# Tuning a nanobody against the S4 domain of a pseudouridine synthase

The target is the S4 RNA-binding domain of ribosomal small subunit pseudouridine synthase A from Vibrio parahaemolyticus serotype O3:K6.

Target sequence: MRLDKYLCDALGATRKQATKIIKSGEVLVDGEVQKSGSFKVPEGGVVEWDGREVGAPGPRYIMLYKP

Starting nanobody, numbered sequentially along the chain: EVQLLESGGGLVQAGDSLRLSCAASGRTSRLFIMGWFRQAPGKEREFVAAIDLIDGSAYYADSVKGRFTISRDNAKNTVYLQMNSLKPEDTAIYYCAANLIGGDEDEYSEEAYSYWGQGTQVTVSS

Predicted starting complex, target first:
């Protein structure tokens, strides 16, 4: 998946905003700064922005609450 | 969800300087823009300045360009408006405004801002 599309999906960003975010130099993919929106995020790759993982799933469990 | 709190308003004389602050709290991680609007008595609210929180680009109304400077302290989620060479026509209530990623990208239009502060009065006497 393209990095710019990844951020649009994960943040609700517009394409223009995603491009600004990527070009700022504050986006990491697997620990490396990426400045190209066309960069292909590897399957299972970790994307970070602003010191936080973006679009990553948290622990995948279902908590069933019963009264 | 996002709360904006202005401070730094007051009464000054023409030619003086004043610095306004706007602190953002709540869910601030997705803010993409913060800015300032002002409303003088009997007039429509008008754009003053804005700063893009992603790339740091600043935007100014022509009437304040060269006199006002907008800046951000990322560590404090706060933006500042440094107002130099103040004139009586700068007298207004100054409102902080902000929007989240995915919102309108017309920095100059008040319709592009979803969150607003209560305003702080700036009075410039001649």
């Amino acid at each position: 998946m393209r990095l710019d599309k990844y951020l649009c999906d994960a943040l609700g960003a517009t394409r223009k905003q995603a491009t600004k975010i990527i070009k700022s130099g504050e986006v990491l993919v697997d620990g490396e700064v990426q400045k190209s929106g066309s960069f292909k995020v590897p399957e299972g790759g970790v994307v970070e922005w602003d010191g936080r993982e973006v679009g990553a799933p948290g622990p995948r469990y279902i908590m069933l609450y019963k009264p | 969800e996002v709360q904006l709190l202005e401070s730094g308003g007051g009464l000054v004389q023409a030619g003086d300087s004043l610095r306004l602050s706007c602190a953002a709290s709540g869910r601030t991680s997705r803010l993409f823009i913060m800015g300032w609007f002002r409303q003088a008595p009997g007039k429509e609210r008008e754009f003053v300045a804005a700063i893009d929180l992603i790339d740091g680009s600043a935007y100014y109304a022509d009437s304040v360009k060269g006199r006002f400077t907008i800046s951000r302290d990322n560590a404090k989620n706060t933006v500042y408006l440094q107002m130099n060479s103040l004139k009586p026509e700068d007298t207004a209530i100054y409102y902080c405004a902000a929007n989240l990623i995915g919102g309108d990208e017309d920095e100059y239009s008040e319709e592009a801002y979803s969150y607003w502060g209560q305003g702080t009065q700036v009075t410039v006497s001649s």

All the structures and binding effects described here are computed predictions, and none comes from a laboratory measurement.

## 1. D52P + D55I + G102S

What happens when the binder's CDR2 loop trades two aspartates for nonpolar residues and a CDR3 glycine becomes serine?

Result: Predicted binding is weaker. In the starting design, binder D52 forms a salt bridge with target K20, which binder D55 only brushes, and the backbone of binder G102 hydrogen-bonds to target Q17. The mutant cannot be placed reliably, but removing negative charge beside a lysine is a plausible cost.

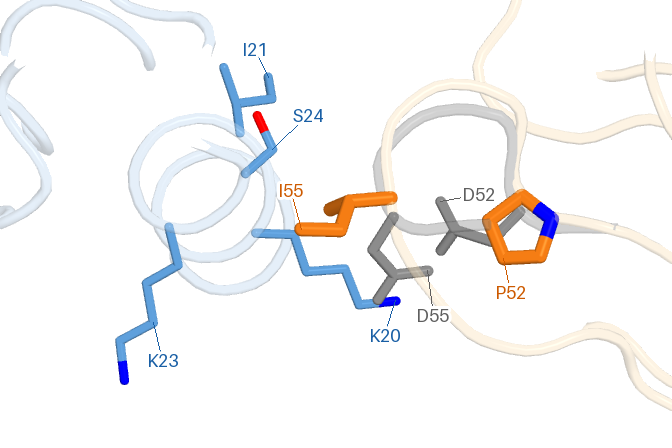
D52P and D55I overlaid on the starting pose near target K20, I21, K23 and S24, with old side chains gray, new ones orange and target residues blue. In every panel, a dashed line is a polar contact in that particular model; the text follows the consensus of the predictions, so the two can differ.

## 2. R30Y + G102Q + E105D

How does the binder respond to a tyrosine in CDR1, with a glutamine and a shorter acid in CDR3?

Result: The combination is predicted to be harmful. Originally, binder R30 hydrogen-bonds to the backbone of target L11, while binder E105 lies against target T14, K16 and Q17, hydrogen-bonding to T14 and Q17. The glycine beside Q17 changes too, and without a trustworthy pose no single substitution can be blamed.

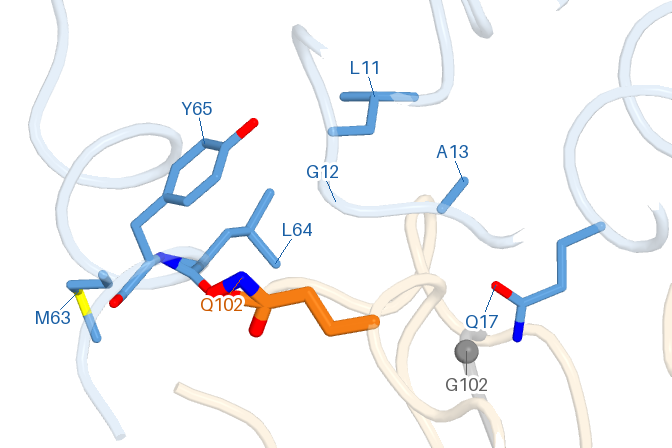
G102Q with target residues including L11, G12, A13 and Q17.

## 3. R30K + F32I + Y59V

What if an arginine becomes lysine and two aromatic side chains become aliphatic?

Result: Predicted binding is essentially unchanged, and the starting design stays. Beforehand, binder R30 bonds to the backbone of target L11, binder F32 grazes target Q17, and binder Y59 has no lasting contact. The rings may have had little to lose, though the mutant's placement is too uncertain to show whether lysine keeps the hydrogen bond.

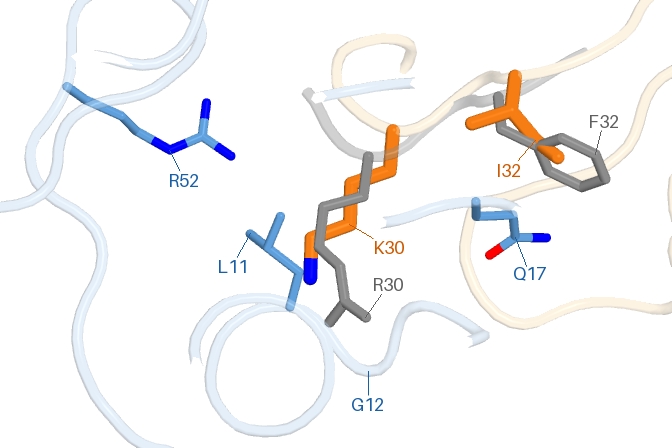
R30K and F32I with target L11, G12, Q17 and R52.

## 4. I33E + G103E + E105D

What does extra negative charge in CDR1 and CDR3 do, alongside a shorter acid at 105?

Result: These substitutions are predicted to diminish binding. Binder I33 starts without a stable target contact, while binder G103 skims target T14 and Q17, the patch that binder E105 holds. Glutamate at 103 might crowd this spot, but there is no dependable model of the new contacts.

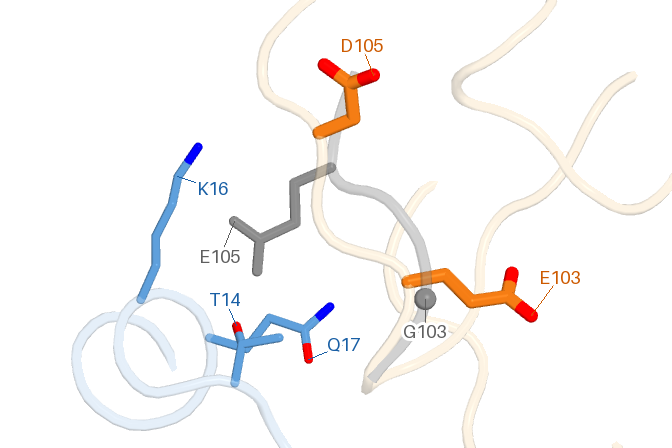
G103E and E105D with target T14, K16 and Q17.

## 5. I54D + D55N + G102L

What follows from shifting a CDR2 acid from 55 to 54 and putting leucine at 102?

Result: Predicted binding is reduced. Binder I54 originally rests against target K20 and I21. An aspartate would give up that nonpolar surface and bring negative charge near target E26, while leucine could disturb the CDR3 backbone at target Q17. Both ideas are inferences, since the mutant has no clear binding pose.

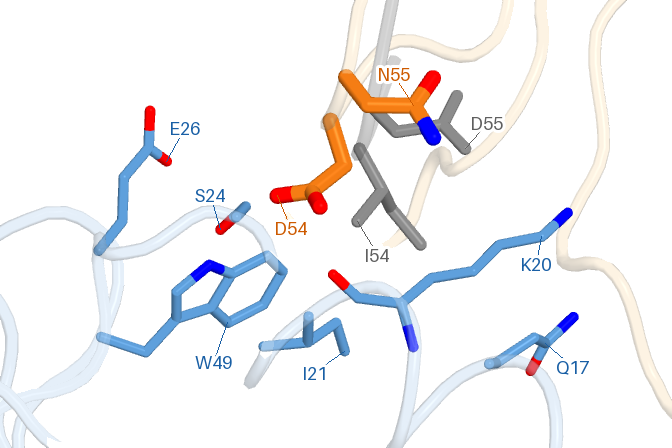
I54D and D55N overlaid on the starting pose, with target residues including K20, I21, S24 and E26.

## 6. I54R + N99L + E105D

How does arginine at 54 fare, together with leucine at 99 and aspartate at 105?

Result: Predicted binding is much stronger, and this mutant becomes the best design so far. Binder R54 keeps the packing against target K20 and I21, extends it to S24, and forms a salt bridge with E26. Arginine seems suited here because its hydrocarbon stem can cover the helix while its charged tip reaches the acid in the adjoining loop.

Binder L99 just touches target Q17, where asparagine made no steady contact. Binder D105 holds target T14 and K16 but lets go of Q17. Elsewhere, binder S29 gains packing and a hydrogen bond with target D50, and binder D52 now packs against target K20. The new salt bridge is an attractive explanation, but the three substitutions arrive together and all carry forward.

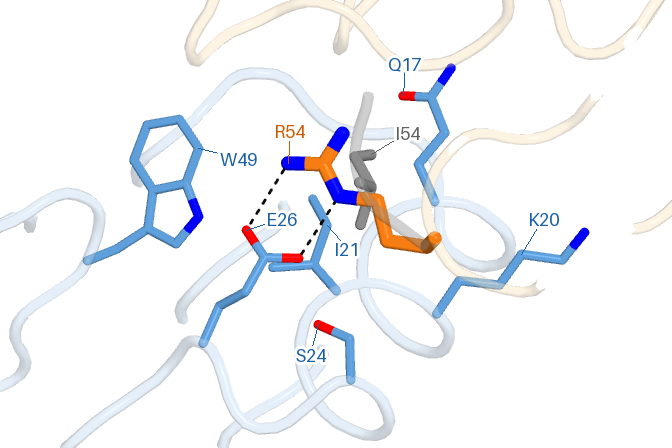
I54R with target Q17, K20, I21, S24, E26 and W49.

## 7. S29R + I101V + G103S

What comes of an arginine in CDR1, plus a valine and a serine in CDR3?

Result: Predicted binding is weaker than for mutant 6. Binder R29 replaces serine's hydrogen bond to target D50 with a salt bridge but loses contact with W49. Binder V101 still meets target A13 and I21, yet no longer reaches W49 as isoleucine did. Binder S103 preserves the backbone hydrogen bond to target Q17. Lost packing on the tryptophan may outweigh the new charge pair.

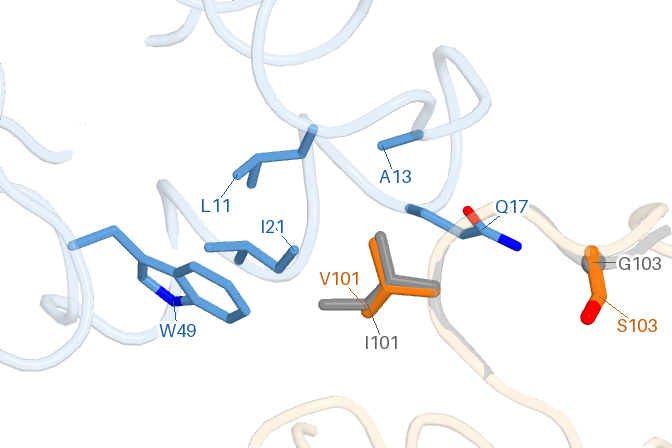
I101V and G103S with target L11, A13, Q17, I21 and W49.

## 8. S29N + D52E + Y108R

What if position 29 takes an amide, 52 a longer acid and 108 an arginine?

Result: The set is predicted to boost binding, making this the best design so far. Binder N29 packs and hydrogen-bonds with target D50 as serine did, though without touching W49. Binder E52 retains the packing and salt bridge with target K20, while binder R54 stops packing on that lysine. Position 108 has no steady target contact before or after. All three substitutions are kept, although these contacts do not explain the gain.

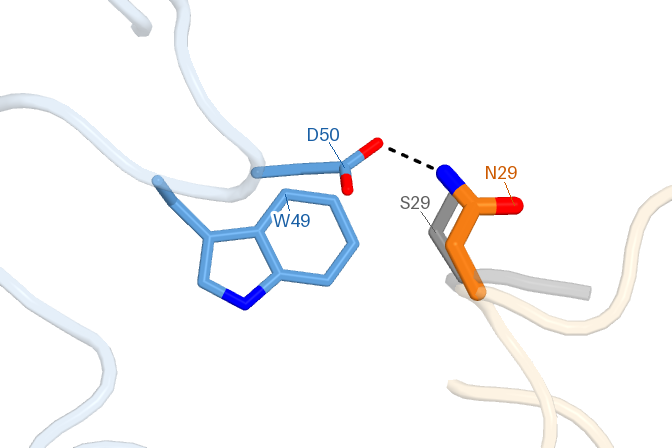
S29N with target W49 and D50.

## 9. Y59F + G102K + D104R

What is the effect of adding positive charge to CDR3 and removing a hydroxyl from CDR2?

Result: Predicted binding is far weaker than for mutant 8. There, binder Y59 and D104 only graze target K20 and Q17, respectively, while the binder's G102 backbone bonds to Q17. Long cationic side chains could crowd the loop or repel target K16, but no reliable pose is available to check.

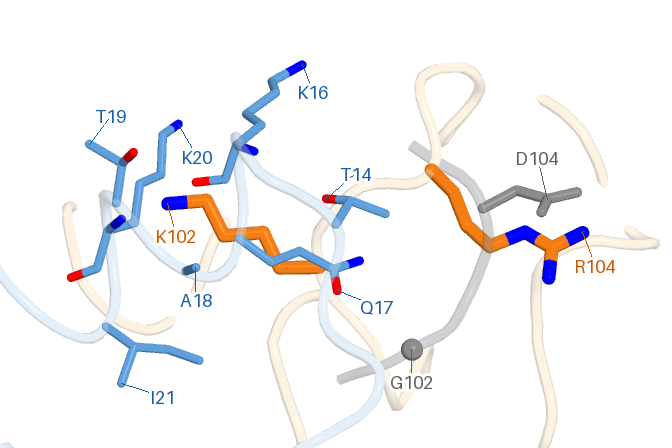
G102K and D104R overlaid on mutant 8's pose, with target residues including T14, K16, Q17 and K20.

## 10. N29S + R54I + L100G

What happens when 29 and 54 return to their starting residues and 100 becomes glycine?

Result: This mutant is predicted to diminish binding sharply. It replaces binder N29, the partner of target D50, and binder L100, which lightly touches target Q17. The new geometry is uncertain, but isoleucine cannot reproduce the salt bridge from binder R54 to target E26, which is one likely cost.

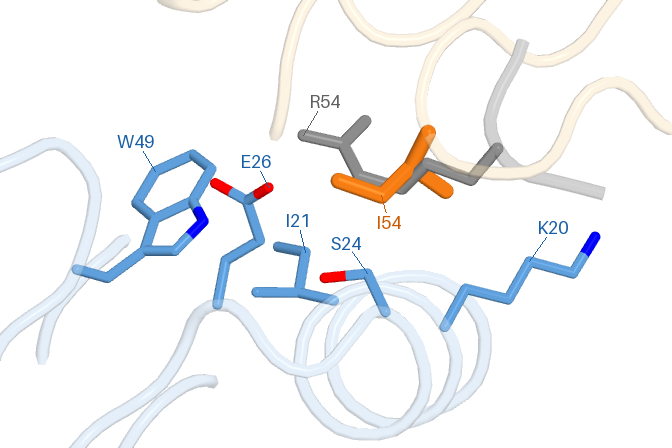
R54I with target K20, I21, S24, E26 and W49.

## 11. E52D + R54I + G103S

How does the original CDR2 behave when paired with serine at 103?

Result: Predicted binding is greatly reduced. Binder D52 keeps the salt bridge to target K20, and binder S103 keeps the backbone bond to target Q17. Binder I54 settles against target K20, I21 and W49, giving up S24 and the E26 salt bridge.

Binder N29 also loses target D50, and binder D55 loses its salt bridge to target K20. New packing by binder F32 on target I21 and binder I101 on target L11 apparently cannot make up for these polar contacts.

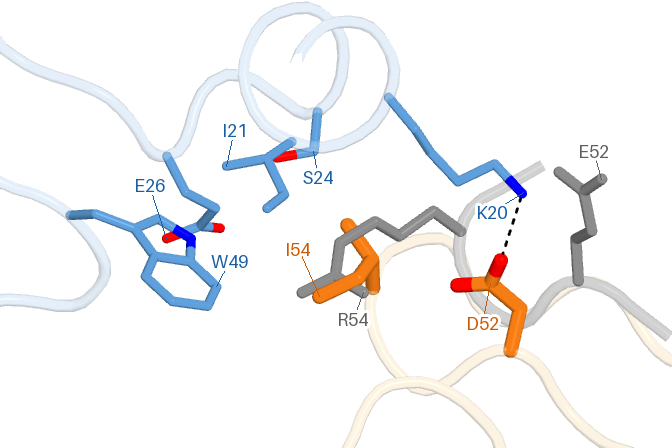
E52D and R54I with target K20, I21, S24, E26 and W49.

## 12. D55T + L100Y + G102A

What do threonine at 55, tyrosine at 100 and alanine at 102 do together?

Result: They are predicted to be very harmful. Threonine lacks the charge that pairs binder D55 with target K20. Near target Q17, tyrosine adds bulk at a marginal contact, and even alanine could restrict the hydrogen-bonding backbone at 102. With the mutant's position unresolved, these remain possibilities.

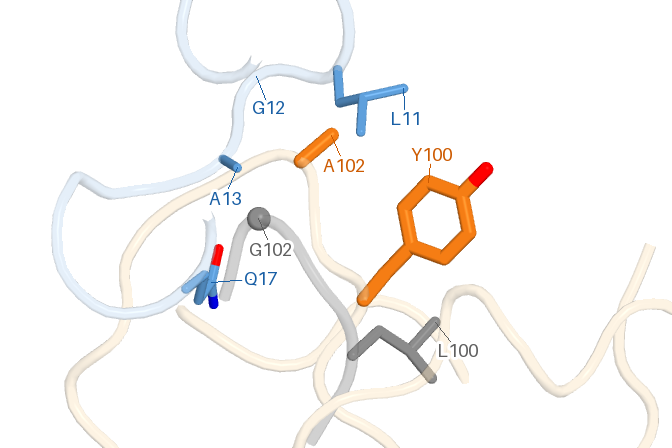
L100Y and G102A with target L11, G12, A13 and Q17.

## 13. F32V + D104N + D105E

What if position 32 shrinks, 104 loses its charge and 105 returns to glutamate?

Result: Predicted binding is much weaker. Binder V32 keeps phenylalanine's contact with target Q17 but misses K20. Binder E105 holds only target T14, whereas D105 in mutant 8 also packs on K16 and hydrogen-bonds to Q17. Binder N104 loses a faint contact with Q17.

Farther away, binder R30 exchanges its bond to target L11 for packing on W49, and binder R27 approaches the like-charged target R52. Binder R54 shifts its packing from target S24 to K20, which binder E52 no longer packs against. The cost may therefore be spread across the interface.

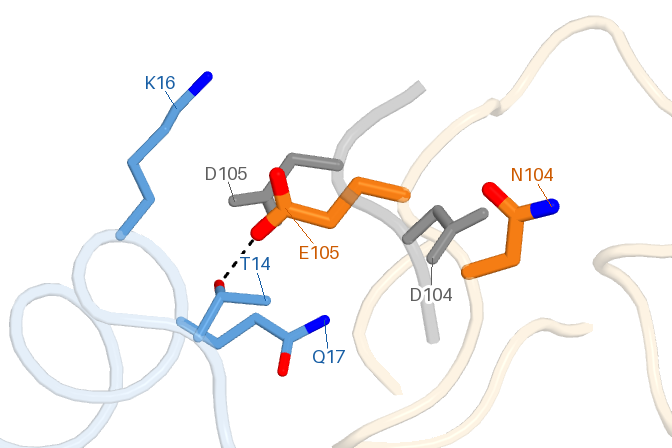
D104N and D105E with target T14, K16 and Q17.

## 14. N29S + R54I + E111R

How do the starting residues at 29 and 54 fare with a charge reversal at 111?

Result: Predicted binding drops steeply. Binder S29 leaves target D50 and merely skims target R52. Binder I54 still packs on target I21 and S24 but has no bridge to E26, suggesting that packing alone does not replace arginine. Position 111 makes no steady contact either way. Binder E107 gains a salt bridge to target K16, while binder D55 loses its bridge to target K20 and binder D105 its hydrogen bond to target Q17.

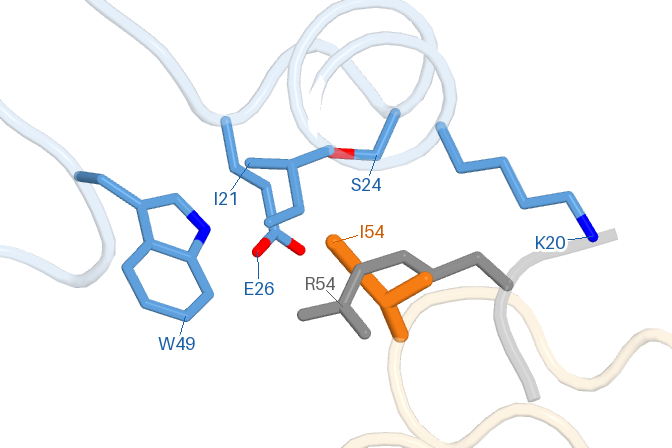
R54I alongside target K20, I21, S24, E26 and W49.

## 15. R54N + L100Q + I101L

What comes of amides at 54 and 100, with leucine at 101?

Result: Binding is predicted to be far weaker. Asparagine lacks the reach and charge that binder R54 uses at target E26. Leucine reshapes the side chain with which binder I101 fits target A13, I21 and W49, while binder L100 had only a glancing contact. No convincing pose emerges to separate these effects.

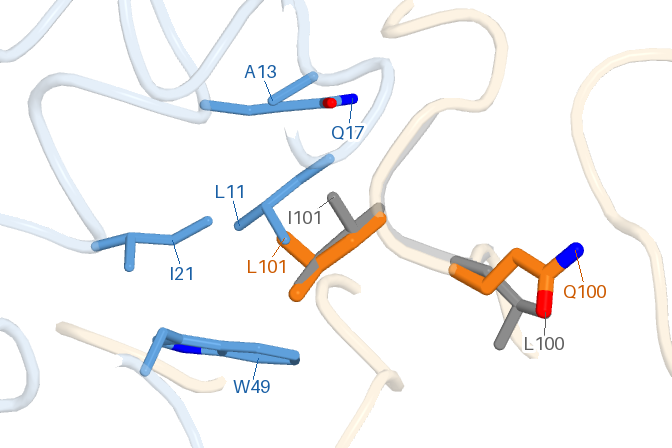
L100Q and I101L overlaid on mutant 8's pose, with target L11, A13, Q17, I21 and W49.

## 16. L99T + I101L + G102D

How does CDR3 respond to threonine, leucine and aspartate in close succession?

Result: Predicted binding is strongly reduced. Binder L99 scarcely meets target Q17, so the likelier costs are altered nonpolar packing at 101 and a charged side chain at 102, whose backbone bonds to Q17. This reading is tentative because the mutant cannot be confidently positioned.

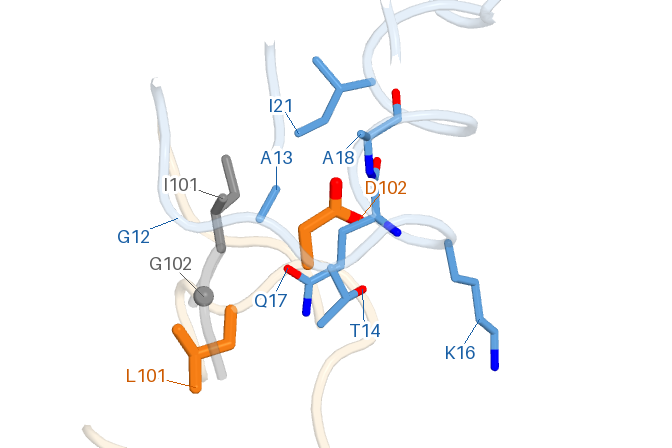
I101L and G102D overlaid on mutant 8's pose, with target residues including A13, T14, Q17 and I21.

## What this target wants from a binder

The best design overall is mutant 8, carrying S29N + D52E + I54R + N99L + E105D + Y108R. Its interface is confidently modelled, and its predicted binding is much stronger than the starting nanobody's.

Final sequence: EVQLLESGGGLVQAGDSLRLSCAASGRTNRLFIMGWFRQAPGKEREFVAAIELRDGSAYYADSVKGRFTISRDNAKNTVYLQMNSLKPEDTAIYYCAALLIGGDDDERSEEAYSYWGQGTQVTVSS

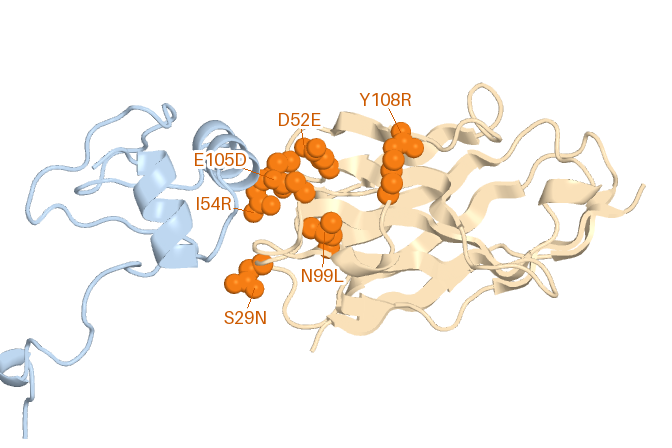
The whole final complex, with the target pale blue, the binder pale orange and side chains that differ from the start as orange spheres.

In CDR2, the predictions favor complementary charges: arginine at 54 to lie across target I21 and S24 and pair with E26, and acids at 52 and 55 to engage target K20.

In CDR3, they favor isoleucine at 101 against target A13, I21 and W49, glycines at 102 and 103 whose backbones bond to target Q17, and aspartate at 105 beside target T14, K16 and Q17. In CDR1, the favored design has asparagine at 29 for target D50, arginine at 30 for the backbone of target L11, and phenylalanine at 32 against target Q17 and K20.

The predictions argue against replacing binder R54, reshaping I101, neutralizing D55 or adding side chains at G102 and G103. Every mutant that does so has weaker predicted binding. Each also carries other substitutions, so these preferences are inferred from recurring patterns, most clearly those for keeping arginine at 54 and glycine at 102.